The starting design is a 122-residue nanobody that sits across the helices and strands of its target, a type II toxin-antitoxin system mRNA interferase toxin of the RelE/StbE family.

Target sequence: MYKLAIKEKLDKKFKKLQKKDKEMLRLIERKVRDILEDPYRFKPLRKPLQNKRRVHIGGSFVLIYEVNEEEKIVTLFDFDHHDNVYKIIPPIF

Starting design: EVQLQASGGGLVQAGGSLRLSCAASGSSIAFMEIAWYRQSPGKERELVAKSRAFEINYADSVKGRFTISNDAAKNTVDLQMNSLKPEDTAVYYCNAKKIIDGDGRIRRYEVWGQGTQVTVSS

Here is the predicted structure of the unmutated complex.
């Protein structure tokens, strides 16, 4: 079983979701469970960001994570609307 | 800063049930390792139940009787205790751990709630 770590920026977003959109937080939680069962089931990002992976949450949101296999750690990197994610991660299509 | 507050303890007859609740504030519990511990007089604090990365583990002495559950929307972790025995008498504590990556620096946080007394009479 992988340990779970969270980028500090994302932890702050999750605090806001706890107040503003609890249903979205539940959706994220279910996907994180899937990630921890098999961290490689979701697609990697395009080069040069192929060390990061993405999963869709609902219709329009994306969760980005990394896997450190040596340490057995999944790190949740970012969560945002797919339009905003492109600002720091190249478009996938 | 995460803070935990446990509640739901009390006096119950053997064979009865109680539901403990641990309310978190200051951060979401959705992605934390959450655990319940207990301590009887004269004994060391022992693990009762742990929810770790959505994997659940129970002490052998409580398997089939106790159920841990998380509610990310309410930001609570509950311990449903059924078929209670006098040997379950203890102060029950909730505990939360998380790992935060701040620009490459890993920080491990652990916080304890205050205890809630559970007393099971014969």
């Amino acid at each position: 079983m992988y340990k779970l770590a969270i980028k500090e920026k994302l932890d702050k977003k999750f605090k806001k979701l706890q107040k503003k959109d609890k249903e979205m937080l539940r959706l994220i939680e279910r996907k994180v469970r899937d990630i921890l069962e098999d961290p490689y089931r979701f697609k990697p990002l395009r080069k040069p960001l192929q060390n990061k992976r993405r999963v869709h949450i609902g219709g329009s949101f994306v969760l980005i994570y990394e896997v450190n296999e040596e340490e057995k750690i999944v790190t949740l990197f970012d969560f945002d609307h797919h339009d905003n994610v492109y600002k720091i991660i190249p478009p996938i299509f | 800063e995460v803070q935990l507050q446990a509640s739901g303890g009390g006096l119950v007859q053997a064979g009865g049930s109680l539901r403990l609740s641990c309310a978190a504030s200051g951060s979401s519990i959705a992605f934390m390792e959450i655990a319940w511990y207990r301590q009887s007089p004269g004994k060391e604090r022992e693990l009762v139940a742990k929810s770790r990365a959505f994997e659940i583990n129970y002490a052998d002495s409580v398997k089939g009787r106790f159920t841990i559950s998380n509610d990310a929307a309410k930001n609570t972790v509950d311990l449903q205790m059924n078929s209670l025995k006098p040997e379950d008498t203890a102060v029950y504590y909730c505990n939360a751990k998380k790992i935060i990556d701040g620009d490459g620096r890993i920080r491990r946080y652990e916080v304890w709630g205050q205890g809630t007394q559970v007393t099971v009479s014969s």

All structures and binding effects here are model predictions, and experiments might show otherwise. Numbering is sequential along each chain, not an antibody scheme, and residues belong to the binder unless marked as the target's.

In CDR1, F31 nestles among target L4, I6, F14, L25, I28, E29 and V32. In CDR2, F54 rests on target R33 and L36. CDR3 runs along a target strand, with backbone hydrogen bonds from I99 to target I6 and from D101 to target I6 and E8. Salt bridges join K98 to target D11 and D101 to target K7. Each mutant is made from the template, meaning the best design so far.

## Mutant 1

The combination S27P, A30G, F54Y and K98L appears detrimental to predicted binding. L98 cannot keep the salt bridge to target D11, G30 loses target L25, and Y54 holds target L36 but not R33. P27 shifts from target K15 to D11. Lost charge pairing and packing may both contribute.

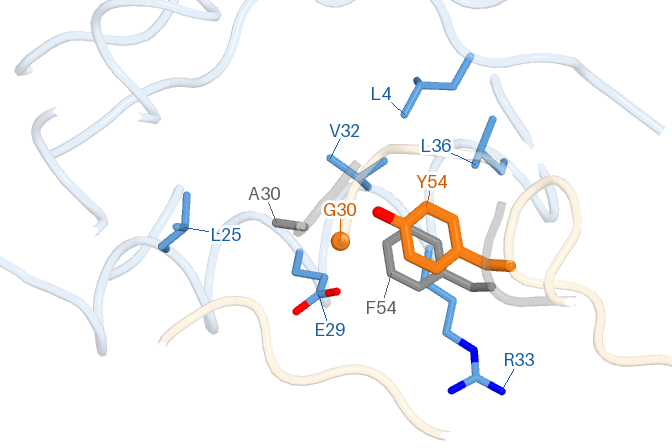
F54Y and A30G near target L25, E29, R33 and L36, with old side chains gray, new ones orange and target residues blue. Here and below, any dashes link polar atoms that lie close in one sampled model; the text goes by what most predictions agree on, which may be fewer bonds.

## Mutant 2

In the F54G and I99Y variant, modelled binding is stronger than in the template. G54 gives up the packing on target R33 and L36. Y99 keeps isoleucine's contacts with target K3, A5 and I6, while I106 settles onto target A5 and I73. Better packing along the strands may outweigh the lost ring. This becomes the template.

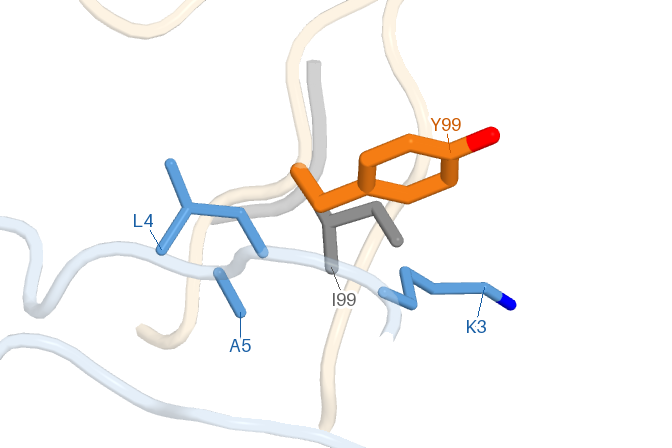
I99Y beside target K3, L4 and A5.

## Mutant 3

For K98R with D101E, the computed verdict is neutral. Both swaps conserve charge, and their respective salt bridges to target D11 and K7 persist, which probably explains the tolerance. The template stays.

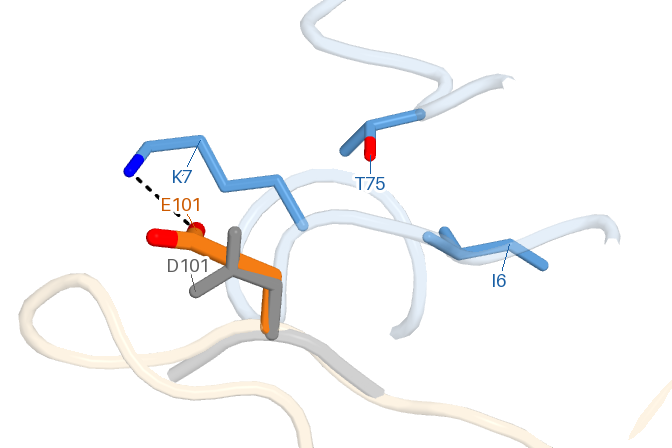
D101E beside target I6, K7 and T75.

## Mutant 4

The F31W, D101T and I106L variant is predicted to bind less tightly than the template. W31 occupies the same hydrophobic pocket but loses target L4. T101 keeps the backbone bonds without the salt bridge, and L106 only grazes target A5 and I73. Any of these losses could be responsible.

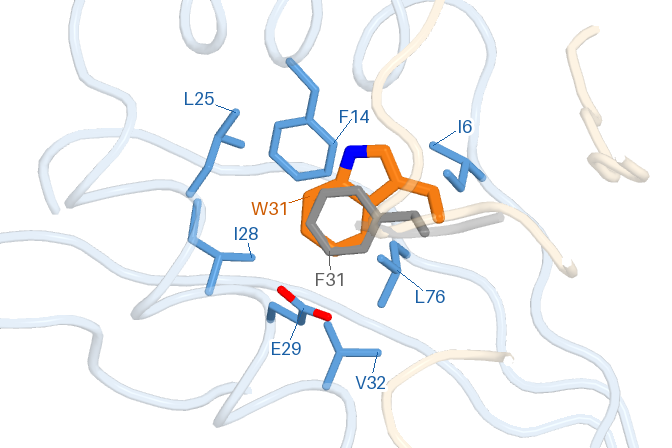
F31W among target I6, F14, L25, I28 and V32.

## Mutant 5

Together, S28G, F31P, I100L and D101P greatly weaken predicted affinity. The nanobody adopts a different pose, with positions 28, 31 and 100 off the target and P101 against target L36. Proline offers neither an aromatic ring for the pocket nor a backbone NH for strand pairing, so both anchors plausibly fail at once.

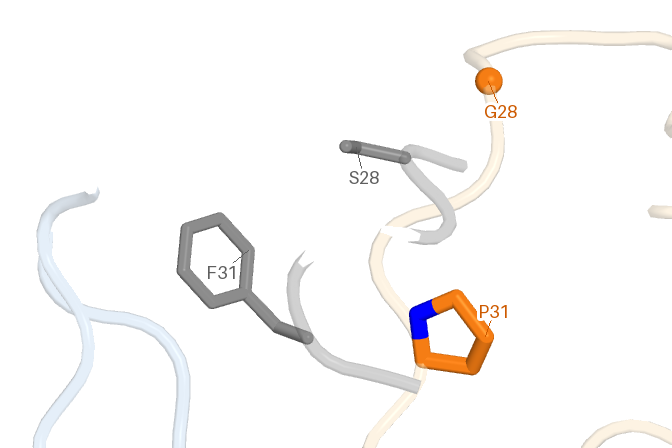
F31P and S28G, with the old binder laid onto the new pose.

## Mutant 6

With E55I, Y99V, I100F and D101K, affinity is expected to decrease. K101 trades the salt bridge to target K7 for one to target E66 and loses the backbone bond to target E8. The smaller V99 lets go of target K3, and I106 loses its packing. New contacts, I55 on target L36 and R107 pairing with target E8, apparently cannot compensate.

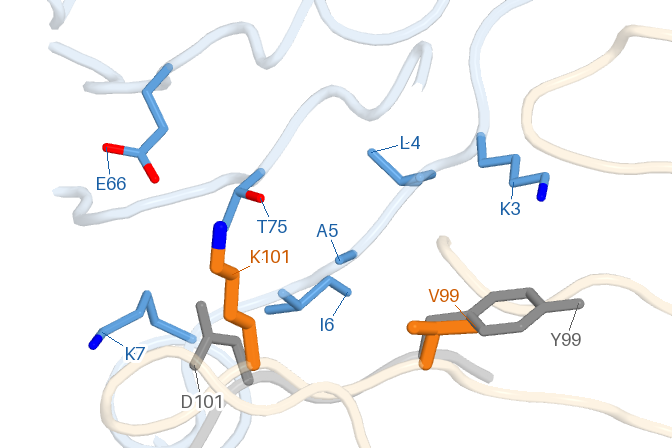
D101K and Y99V near target K3, A5, K7 and E66.

## Mutant 7

The set R52K, Y99W, D101E and G104P looks harmful to modelled binding. K52 and W99 preserve their predecessors' contacts. E101 hydrogen-bonds to target T75 instead of forming a salt bridge with target K7, and I106 leaves target A5 and I73. D101E is tolerated in mutant 3, so the other swaps, or the combination, seem likelier causes.

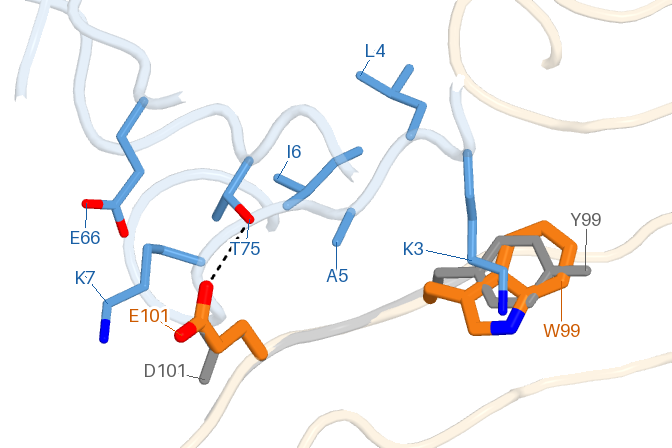
D101E and Y99W near target K3, A5, K7 and T75.

## Mutant 8

In the S27P, F31Q and I106T variant, predicted binding is far weaker than in the template. Polar Q31 makes no lasting contact where phenylalanine fills the pocket, and T106 only brushes target A5, although P27 leans on target K15. The vacated pocket is the likeliest cause, but no swap is tested alone.

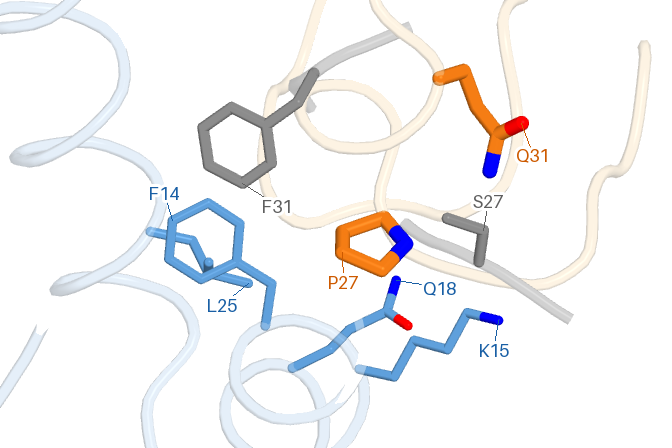
F31Q and S27P near target F14, K15, Q18 and L25, with the old binder laid onto the new pose.

## Mutant 9

Looking at A30V, I100L and D101N, the predicted effect is neutral. V30 adds target L25 and L100 adds target I6, while N101 gives up the salt bridge but retains the backbone bonds. Extra packing may offset the lost charge, or the bridge may matter little.

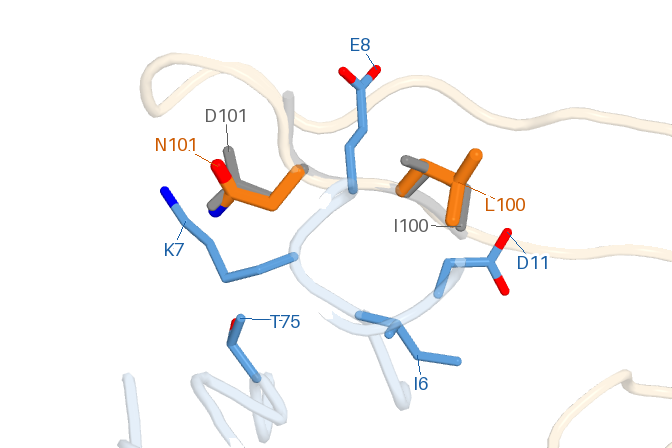
D101N and I100L near target I6, K7, E8 and D11.

## Mutant 10

The S27G, S28G and Y99L variant is expected to bind about as well as the template. G28 loses serine's hydrogen bond to target Q18, suggesting that bond is dispensable. L99 covers target K3, L4 and A5, so this position seems not to require a ring.

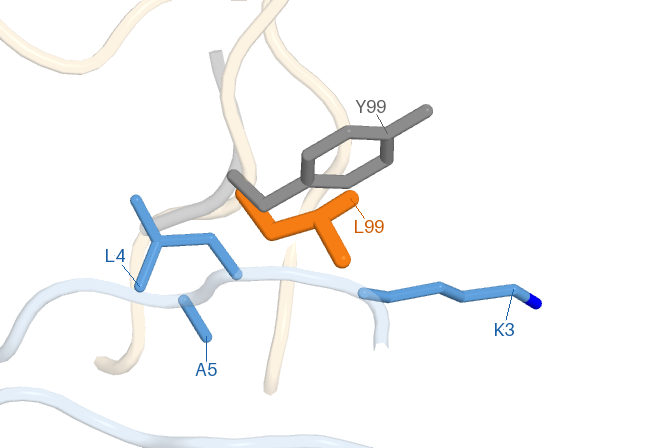
Y99L beside target K3, L4 and A5.

## Mutant 11

Combining A30L, A53L and G102R improves predicted affinity. L30 reaches target L25 as well as E29, L53 lies against target E29 and R33, and R102 forms a salt bridge with target E8. Longer side chains apparently span gaps left by small ones, outweighing lost framework contacts with target Q18 and K22. All three swaps enter the template.

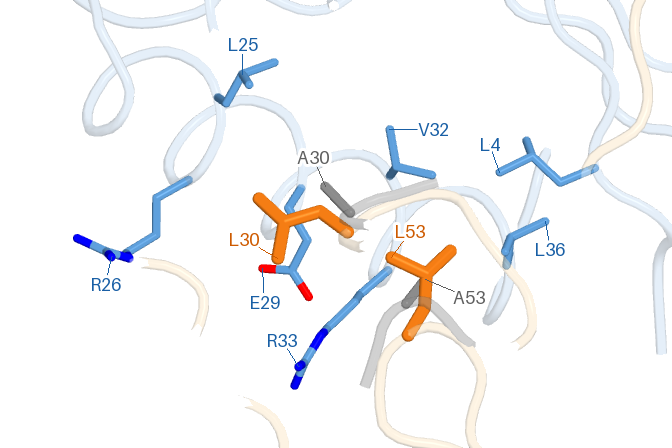
A53L and A30L near target L25, E29, R33 and L36.

## Mutant 12

With S28Q and L53R, affinity is predicted to fall. Q28 still hydrogen-bonds to target Q18, but R53 moves from target E29 and R33 to L4 and L36, perhaps repelled by the target arginine. F31 also loses target L25, and R52 loses its bond to the backbone of target Y2.

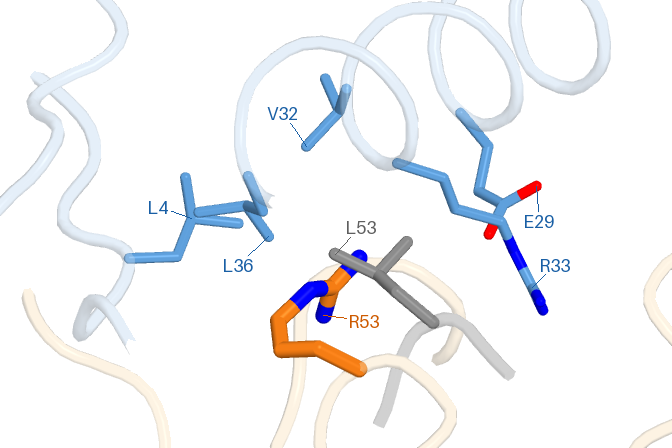
L53R near target L4, E29, R33 and L36.

## Mutant 13

The set S28V, R52F, K98R and D101E appears beneficial to computed binding. V28 and F52 exchange hydrogen bonds for packing, the former on target F14, K15 and L25, the latter on target L4 and L36. R98 and E101 keep their salt bridges, and E101 adds target T75. Since that pair is neutral in mutant 3, the hydrophobic swaps are the likelier contributors, though the background differs. All four are carried forward.

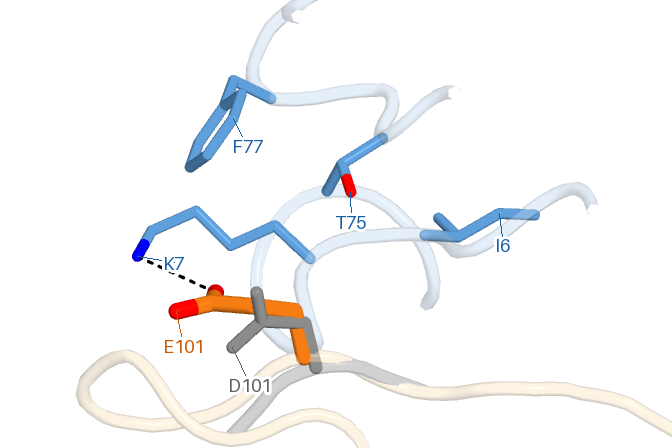
D101E beside target I6, K7, T75 and F77.

## Mutant 14

For I100V with E101M, the modelled verdict is neutral. V100 holds target E8 but not D11. M101 keeps the backbone bonds and lies on target T75 and F77, where nonpolar contact may stand in for the salt bridge.

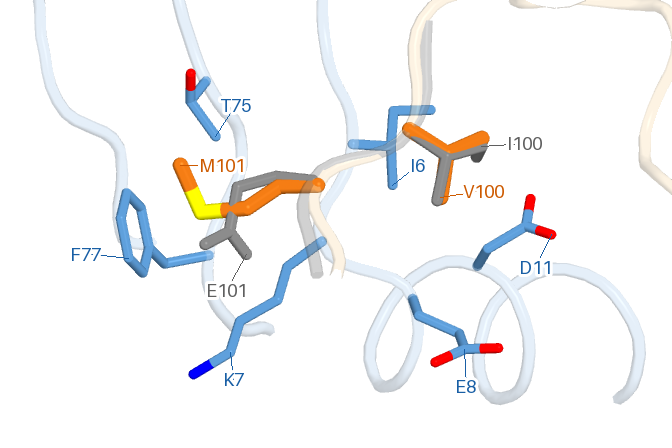
E101M and I100V near target E8, D11, T75 and F77.

## Mutant 15

The L30Y and F52Y variant is predicted to bind less well than the template. Y30 adds target R26, while Y52 abandons packing on target L4 and L36 for a hydrogen bond to the backbone of target L4. V28 loses target K15 and F31 loses target I28. The larger, more polar side chains may unsettle the hydrophobic fit.

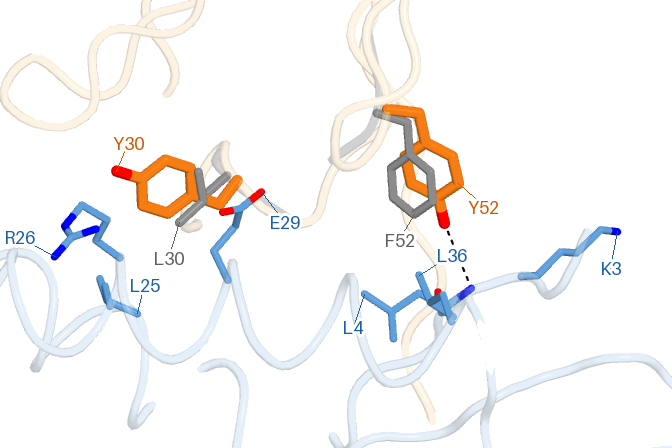
L30Y and F52Y near target L4, L25, R26 and L36.

## Mutant 16

Pairing I100T with E101I sharply weakens computed affinity. T100 leaves target E8 and D11, and I101 touches target A5 with neither the backbone bonds nor the salt bridge. R102 and I106 lose packing too. Other uncharged residues are tolerated at 101, so disrupted strand pairing is a better explanation than charge alone.

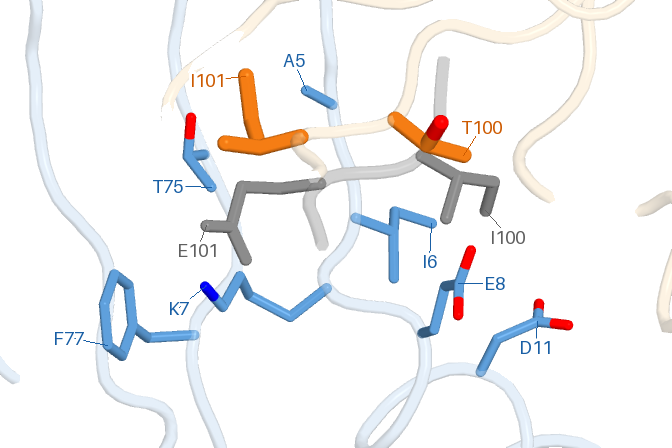
E101I and I100T near target A5, I6, E8 and D11.

## Mutant 17

With Y99L and E101Y, affinity is expected to stay put. L99 again covers target K3, L4 and A5. Y101 lacks the salt bridge but spreads over target K7, T75 and F77. Both retain their backbone bonds, which may be what matters most.

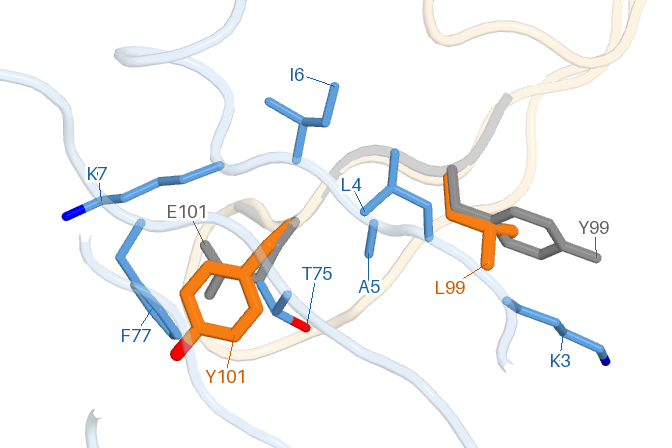
E101Y and Y99L near target K3, A5, K7 and F77.

## Mutant 18

The pair L30I and E101W appears inconsequential for predicted binding. I30 matches leucine's contacts with target L25 and E29. W101 keeps the strand pairing and replaces the salt bridge with packing across target K7, T75 and F77, a surface that seems to have room for bulk.

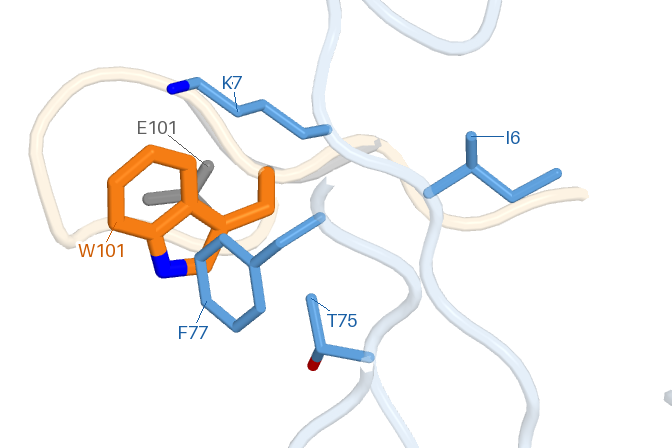
E101W beside target I6, K7, T75 and F77.

## Mutant 19

In the G26Q, V28I and F31N variant, modelled binding is weaker than in the template. Q26 loses the backbone bond to target K15, and I28 leaves target F14, K15 and L25. Small, polar N31 retains only target L4 and I6. L30 shifts onto target I6 and F14, perhaps partly refilling the pocket.

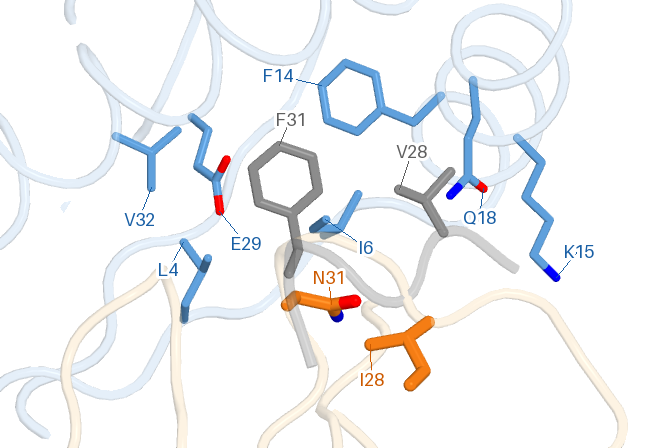
F31N and V28I near target L4, I6, F14 and Q18.

## The resulting design

The best design is mutant 13, predicted to bind far better than the start. It carries S28V, A30L, R52F, A53L, F54G, K98R, I99Y, D101E and G102R.

Final sequence: EVQLQASGGGLVQAGGSLRLSCAASGSVILFMEIAWYRQSPGKERELVAKSFLGEINYADSVKGRFTISNDAAKNTVDLQMNSLKPEDTAVYYCNAKRYIERDGRIRRYEVWGQGTQVTVSS

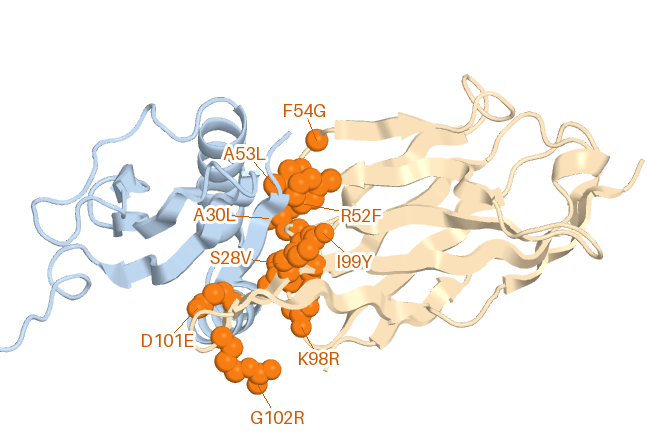
The whole final complex, target pale blue and binder pale orange, with side chains that differ from the start as orange spheres.

## What the target wants

The predictions favor phenylalanine at 31, in the pocket around target I6, F14 and V32, supported by hydrophobic residues: valine at 28, leucine or isoleucine at 30, phenylalanine at 52 and leucine at 53. They also favor a CDR3 whose backbone at 99 and 101 pairs with target I6 and E8, with tyrosine or leucine at 99, an aliphatic residue at 100 and isoleucine at 106. Positive charges at 98 and 102 complement target D11 and E8. Position 101 accepts acidic, methionine or aromatic side chains while the backbone pairing holds.

Because swaps come in groups, individual preferences remain inferences. The predictions argue against replacing F31, putting arginine at 53 or introducing tyrosines at both 30 and 52, and most strongly against combinations that empty the pocket or pull CDR3 off the target strand.